# Side-chain swaps in a minibinder against a grass arsenate reductase

The starting design was a 79-residue minibinder that sat with its fifth strand paired against a strand of its target, an arsenate reductase (glutathione/glutaredoxin) from the grass family, Poaceae. Nothing was tested at the bench: the structures and all effects on binding were computed.

Target sequence, possibly a single domain: MVRGNHRLAIIDVRDEERSYQAHIAGSHHFDSGSFAARMPELVQAASGKDTLVFHCALSQVRGPTCAQMFSDYLSETKEDSGIKNIMVLERGFNGWEASGQPVCRCTDAPCKGTCC

Starting binder: SPPKMSEKEMEEYLRKNGIDAVAEPVKDDDGKTYVYFVHKEYDPKRGRDIYKVIIYEEDENGKLKKILTAWQLNPFDNN

In silico complex, binder last:
Amino acid sequence: MVRGNHRLAIIDVRDEERSYQAHIAGSHHFDSGSFAARMPELVQAASGKDTLVFHCALSQVRGPTCAQMFSDYLSETKEDSGIKNIMVLERGFNGWEASGQPVCRCTDAPCKGTCC
Amino acid sequence: SPPKMSEKEMEEYLRKNGIDAVAEPVKDDDGKTYVYFVHKEYDPKRGRDIYKVIIYEEDENGKLKKILTAWQLNPFDNN
Repeated sequence: MVRGNHRLAIIDVRDEERSYQAHIAGSHHFDSGSFAARMPELVQAASGKDTLVFHCALSQVRGPTCAQMFSDYLSETKEDSGIKNIMVLERGFNGWEASGQPVCRCTDAPCKGTCC
Repeated sequence: SPPKMSEKEMEEYLRKNGIDAVAEPVKDDDGKTYVYFVHKEYDPKRGRDIYKVIIYEEDENGKLKKILTAWQLNPFDNN
């Protein structure tokens, strides 16, 4: 799904955790500390996507906050992004990893989704 | 702040965007079939219902593997 779904993108808003933990294959890193300044860049990275799934470590604070910020940004601009759905990953990256879901440890920016 | 969506409006919004209240197959551009389940669940932190979306990938035998669980962000939720 994640690597093969051309309409869905995973947005990882973890900060330093991305540098020393694994990540979801194919996910885009937009750290929470710089997120507000990088929202126009995220619109470009999400070109061709209709669904964004945000996450942080637990999806309790940073993930929902950035997702809402981006939703507000899209509503306030006149840009036609094509994005229809904004979601937050349940239990964040920690839950994803704990449930044995596939992870990647590459250092590419963005992750190409081909590593294991 | 924009007004809250009603429950009916949220369900229709999810349906129009390919997220149904019941399981429906969705074929992606890569030829794989994905099944989306929408489940309404009470969230005590928000004091309201939220819409949980469970995405499955369907294999060639029709067997479902859960890929992720996420919440649909309510565009008018200011919490």

Binder T69, W71 and L73 made backbone hydrogen bonds with target E90, V88 and I86, respectively. Binder I19, V53 and A70 gathered around target M87, and binder K52 formed a salt bridge with target E90. Further out, binder Y13, K27 and I67 hydrogen-bonded to target K84, R7 and Q101.

Each variant was built on the best design so far, called the working design, and compared with it. All swaps are in the binder.

## The pairing strand and its neighbors

The N17->F/K45->N/I67->V variant was predicted to bind about as well as the starting design, which stayed in place. Valine kept the hydrogen bond from position 67 to target Q101, as expected for a bond made by the backbone. F17 lost a faint contact with target K84 and N85, and N45 grazed target Q60 just as lysine had.

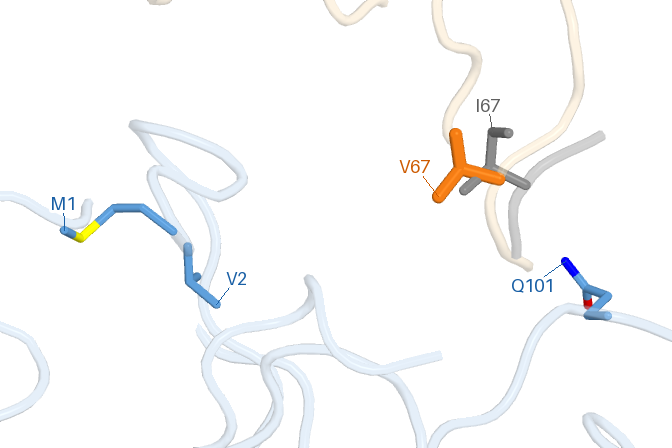
I67->V near target M1, V2 and Q101, with the old side chain in gray, the new one in orange and target residues in blue. Dashes in these pictures mark polar contacts in a single prediction; the text follows the consensus of the predictions, so the two can differ.

The model suggested that K52->P/K66->L/T69->K enhanced recognition of the target, and this became the working design. Proline gave up the salt bridge to target E90, while K69 kept threonine's backbone bond and packing there. L66 still only brushed target Q101, and binder L68 gained packing against target L8. A lysine beside acidic E90 may have compensated for the lost charge, although no new salt bridge appeared and the credit cannot be divided among the swaps.

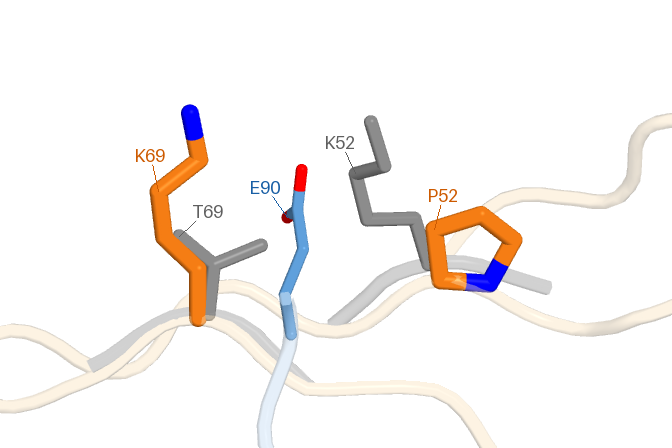
T69->K and K52->P with target E90.

In the K69->H/Q72->L/D77->Y variant, the predicted interaction was weakened. H69 kept the backbone bond to target E90 but no longer packed against it. L72 still lay against target N85 and M87, but lacked the amide with which glutamine had hydrogen-bonded to N85. Y77 found new packing on target L74 and I86, apparently too little to offset those losses.

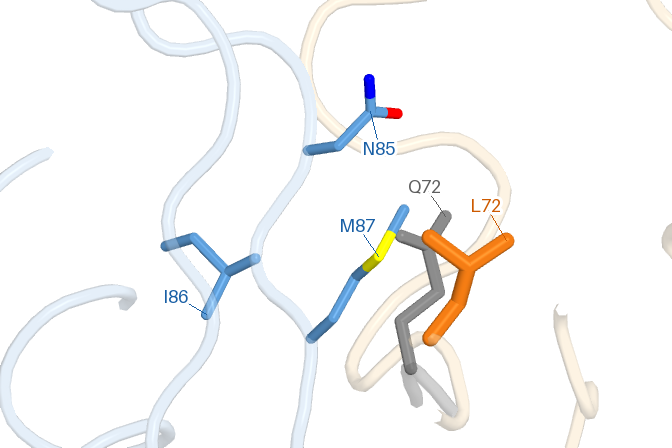
Q72->L beside target N85, I86 and M87.

## Around the target's N-terminal segment

Y34->T/L66->E was computed to bind worse than the working design. Both positions lost light contacts, 34 with target V2 and 66 with target Q101, and binder L68 came off target L8. Replacing a ring with a short side chain, and a leucine with an acid, may have loosened the packing along this side.

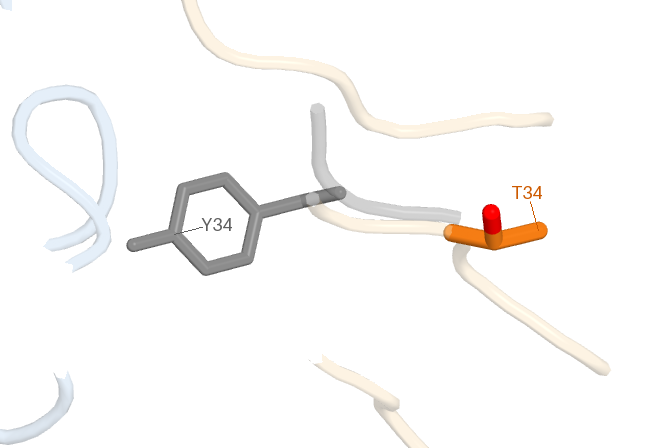
Y34->T with the old binder laid onto the new pose and no target residue close enough to draw.

According to the model, D28->G/I55->L/I67->F hindered recognition. F67 kept the backbone bond to target Q101 and added packing on target M1 and W96. G28 came just within reach of target N5, and L55 skimmed target L8 as isoleucine had. These contacts do not explain the decline, though glycine may have made the binder's first strand less stable.

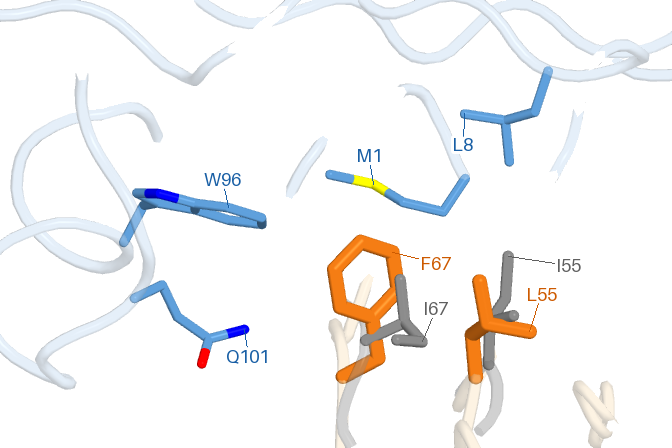
I67->F and I55->L among target M1, L8, W96 and Q101.

## Along the strand and into the loops

With Y42->P/W71->Y, the modelled interaction was roughly preserved, and the working design was kept. Position 42 had no steady target contact either way. Y71 retained the backbone bond and packing with target V88, trading tryptophan's contact with target E90 for a hydrogen bond to the backbone of target S59. Binder Y36 gained a bond to target T51, while binder L68 left target L8. A smaller aromatic ring seemed acceptable here.

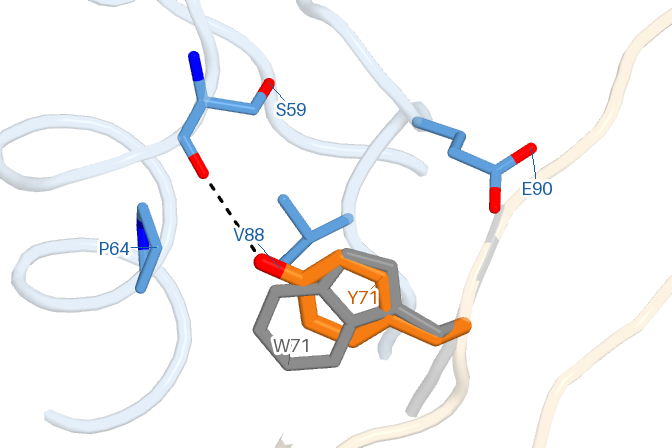
W71->Y with target S59, P64, V88 and E90.

The predicted binding of D28->P/N74->D was judged worse. Position 28 made no steady contact before or after, and D74 lost asparagine's slight touch on target S71. The pose shifted: binder L68 moved from target L8 to target V53, and binder R46 bonded to the backbone of target S59. Proline's backbone constraint or the acid at 74 could have driven the move.

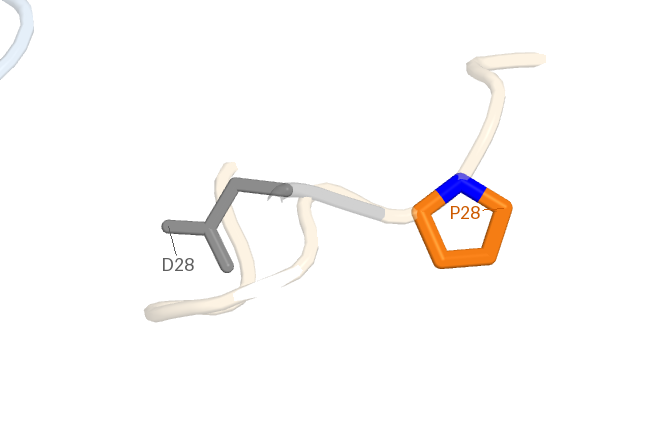
D28->P with the old binder laid onto the new pose and no target residue near enough to show.

The model indicated that D28->I/I67->W also hindered recognition. I28 made glancing contacts with target R7, L8 and T51. W67 kept the bond to target Q101 and packed on target L8 and I10, but the pose shifted and binder L68 lost its own contact with L8. The bulky indole may have displaced useful packing.

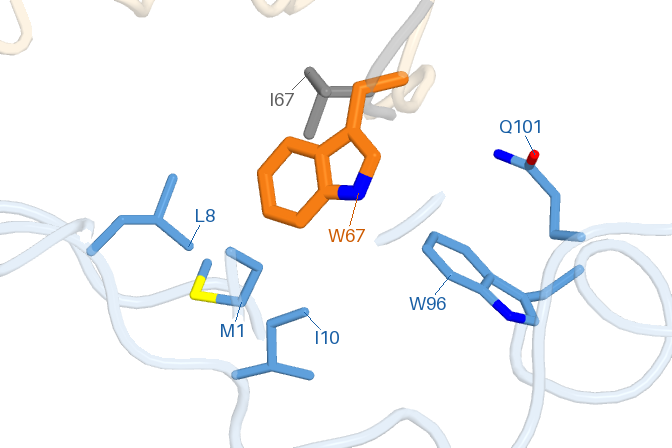
I67->W among target M1, L8, I10, W96 and Q101.

## Beside target M87 and E90

In the D30->E/A70->K/Q72->R variant, the predicted interaction was greatly weakened, and the binder could not be placed with confidence. Previously, D30 had just reached target N5, A70 had rested on target M87, and Q72 had contacted both M87 and N85. Two long, positive side chains next to that methionine were plausibly hard to accommodate, but there were no reliable new contacts to check.

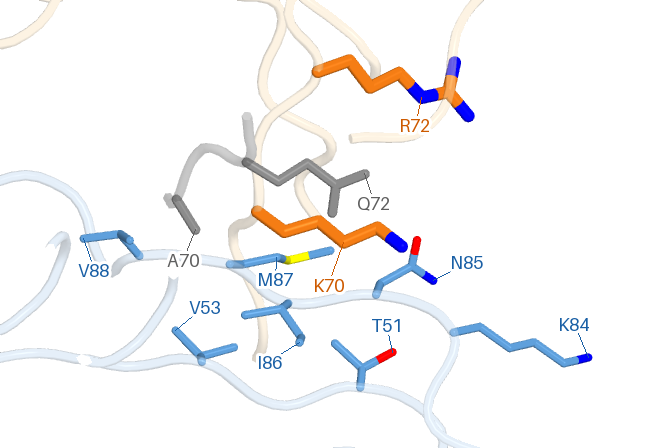
Q72->R and A70->K laid onto the earlier design's pose, near target V53, N85, M87 and V88.

D28->N/E57->R/K69->L was predicted to bind far worse than the working design, again without a dependable pose. D28 had made no steady contact and E57 had only grazed target V2, whereas K69 had lain against target E90. Putting leucine beside that acid is one suspect, and the charge reversal at 57 is another.

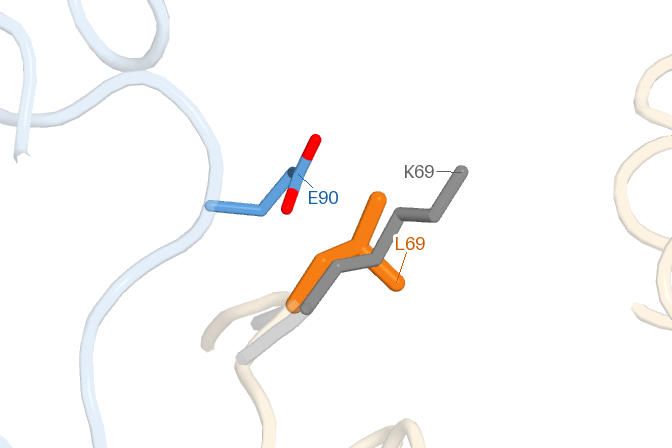
K69->L next to target E90.

## The binder's loops and supporting strands

The calculations suggested that R46->V/F76->H impaired recognition. Valine lost arginine's light contacts with target Q60 and P64. H76 formed a hydrogen bond to target D72 in place of phenylalanine's packing on target N85. An exposed hydrogen bond competes with water, so it may have been a poor trade for covered surface.

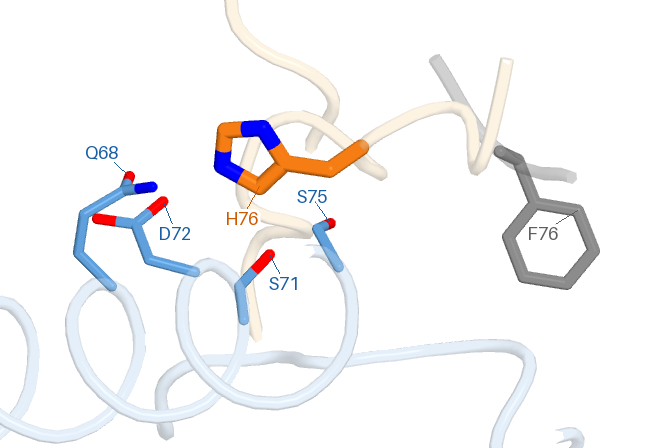
F76->H with the old binder laid onto the new pose, near target Q68, S71, D72 and S75.

With Y34->F/R46->Q/I55->T, the computed interaction was much weaker, and no trustworthy pose emerged. The original residues had made only marginal contacts: Y34 with target V2, R46 with target Q60 and P64, and I55 with target L8. Those hardly explain so large a drop. A polar threonine at 55 might have disturbed the binder's own sheet.

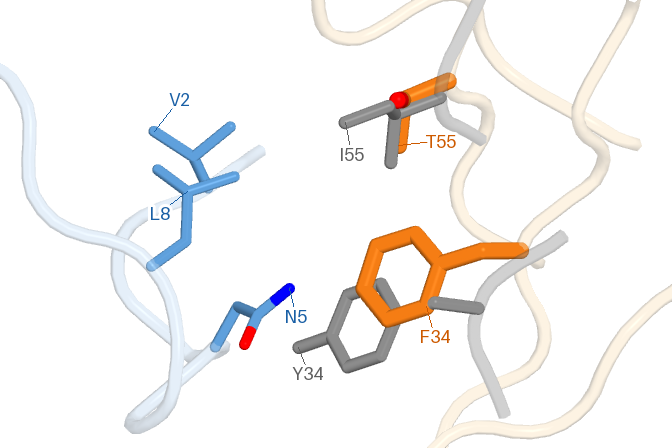
Y34->F and I55->T near target V2, N5 and L8.

## The middle and end of the pairing strand

Predicted binding for A70->G/L73->G was far worse than for the working design. G70 lost alanine's packing on target M87 and only skimmed target V88, L89 and E90. G73 made a backbone bond with target I86 but lost leucine's packing on target Q68. Binder K69 and Q72 also stopped packing on target E90 and M87, respectively, although peripheral contacts appeared elsewhere. The glycines probably cost both contact surface and strand rigidity.

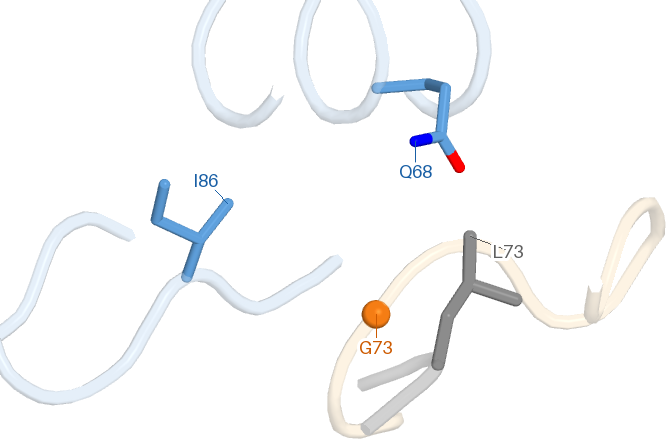
L73->G beside target Q68 and I86.

The model suggested that D30->Q/A70->V/W71->Y hindered recognition. Q30 gained a hydrogen bond and packing with target H6, and V70 reached beyond target M87 to target V53, V88 and L89. Y71 held on to target V88 but not E90. Since tyrosine had been tolerated earlier, suspicion fell on the other swaps, particularly a branched valine crowding the space that alanine had occupied.

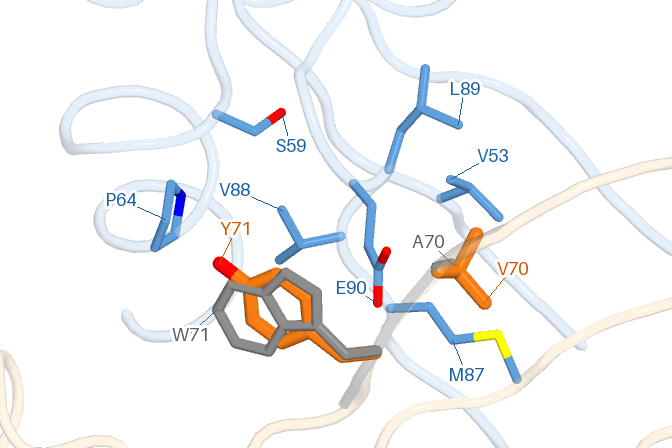
W71->Y and A70->V among target V53, P64, M87, V88, L89 and E90.

In the A70->L/W71->R variant, the modelled interaction was severely weakened, leaving the binder's position uncertain. Leucine put still more bulk where alanine had met target M87, and arginine removed the ring that had covered target V88 and E90. Either could have disrupted the strand pairing.

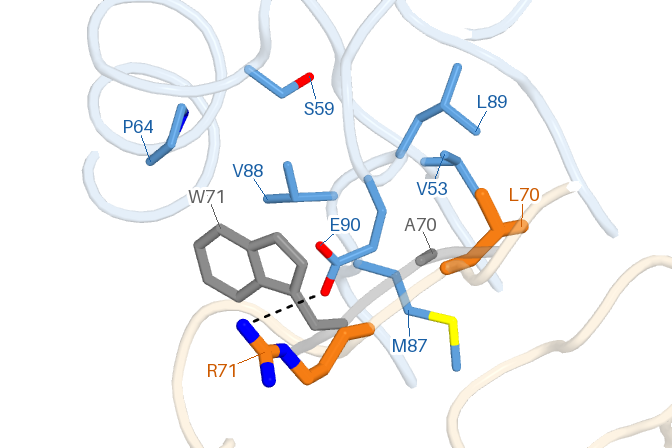
W71->R and A70->L with target V53, P64, M87, V88 and E90.

## The flanks of the interface

Y34->F/N74->K was predicted to bind far better and became the working design. F34 packed on target N5, where tyrosine had only grazed target V2, while K74 brushed target S71 just as asparagine had. Binder Y36 gained a hydrogen bond to target N5 and binder I67 packed on target R3, though binder K65 came close to R3's like charge.

Losing the hydroxyl may have let the target's N-terminal loop settle against the sheet. However, Y34->F had also been part of a much poorer variant, so any benefit depended on context, and K74 may have contributed.

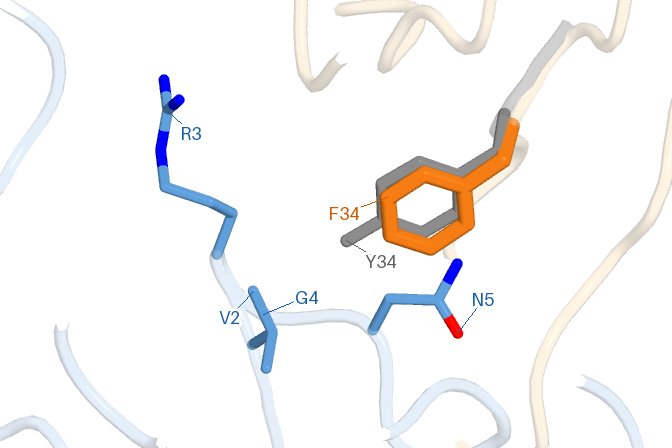
Y34->F beside target V2, R3, G4 and N5.

The model indicated that L14->Y/V26->I reduced recognition, so these swaps were dropped. Neither position had a steady target contact before or after, suggesting an indirect effect. Binder K45 gained a hydrogen bond to target Q60 and binder K65 moved away from target R3, but binder I67 lost its packing on R3.

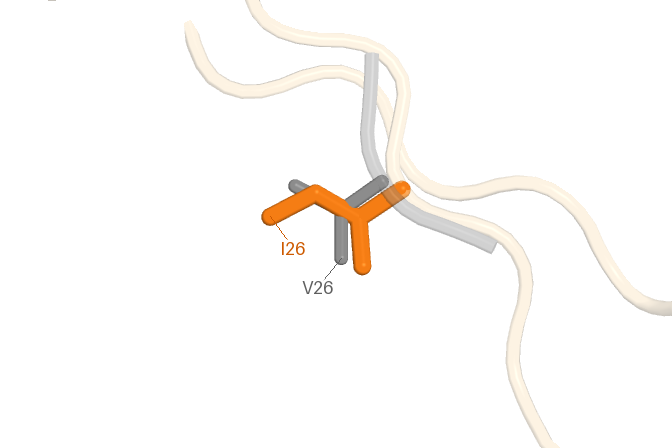
V26->I with no target residue close enough to draw.

## What this target wants from a binder

The best design overall carried Y34->F/K52->P/K66->L/T69->K/N74->K. It had a confidently modelled interface and was predicted to bind far better than the start.

Final binder: SPPKMSEKEMEEYLRKNGIDAVAEPVKDDDGKTFVYFVHKEYDPKRGRDIYPVIIYEEDENGKLKLILKAWQLKPFDNN

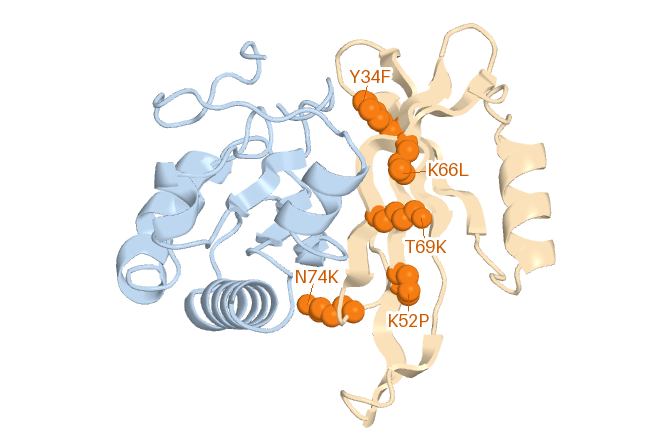
The whole final complex, with the target pale blue, the binder pale orange and side chains that differ from the start as orange spheres.

The predictions favor a binder strand paired through its backbone with target V88 and E90. Along that strand, they favor lysine at 69 beside target E90, a small alanine at 70 against target M87, an aromatic ring at 71 over target V88, and glutamine at 72 to bond with target N85. Binder V53 and F76 add hydrophobic cover for M87.

On the flank, the favored arrangement has a medium aliphatic residue at 67, L68 against target L8, and F34 and Y36 meeting target N5. Leucine at 66 and 73 and lysine at 74 belong to the best predicted combination, though their roles are less clear.

The predictions argue against glycine or larger side chains at 70, large rings at 67, arginine at 71, and replacing K69 with histidine or leucine. Every variant that replaced D28 also fared worse, despite its lack of steady target contact. Because swaps always came in groups, these preferences are inferences, and several variants gained contacts while their predicted binding fell.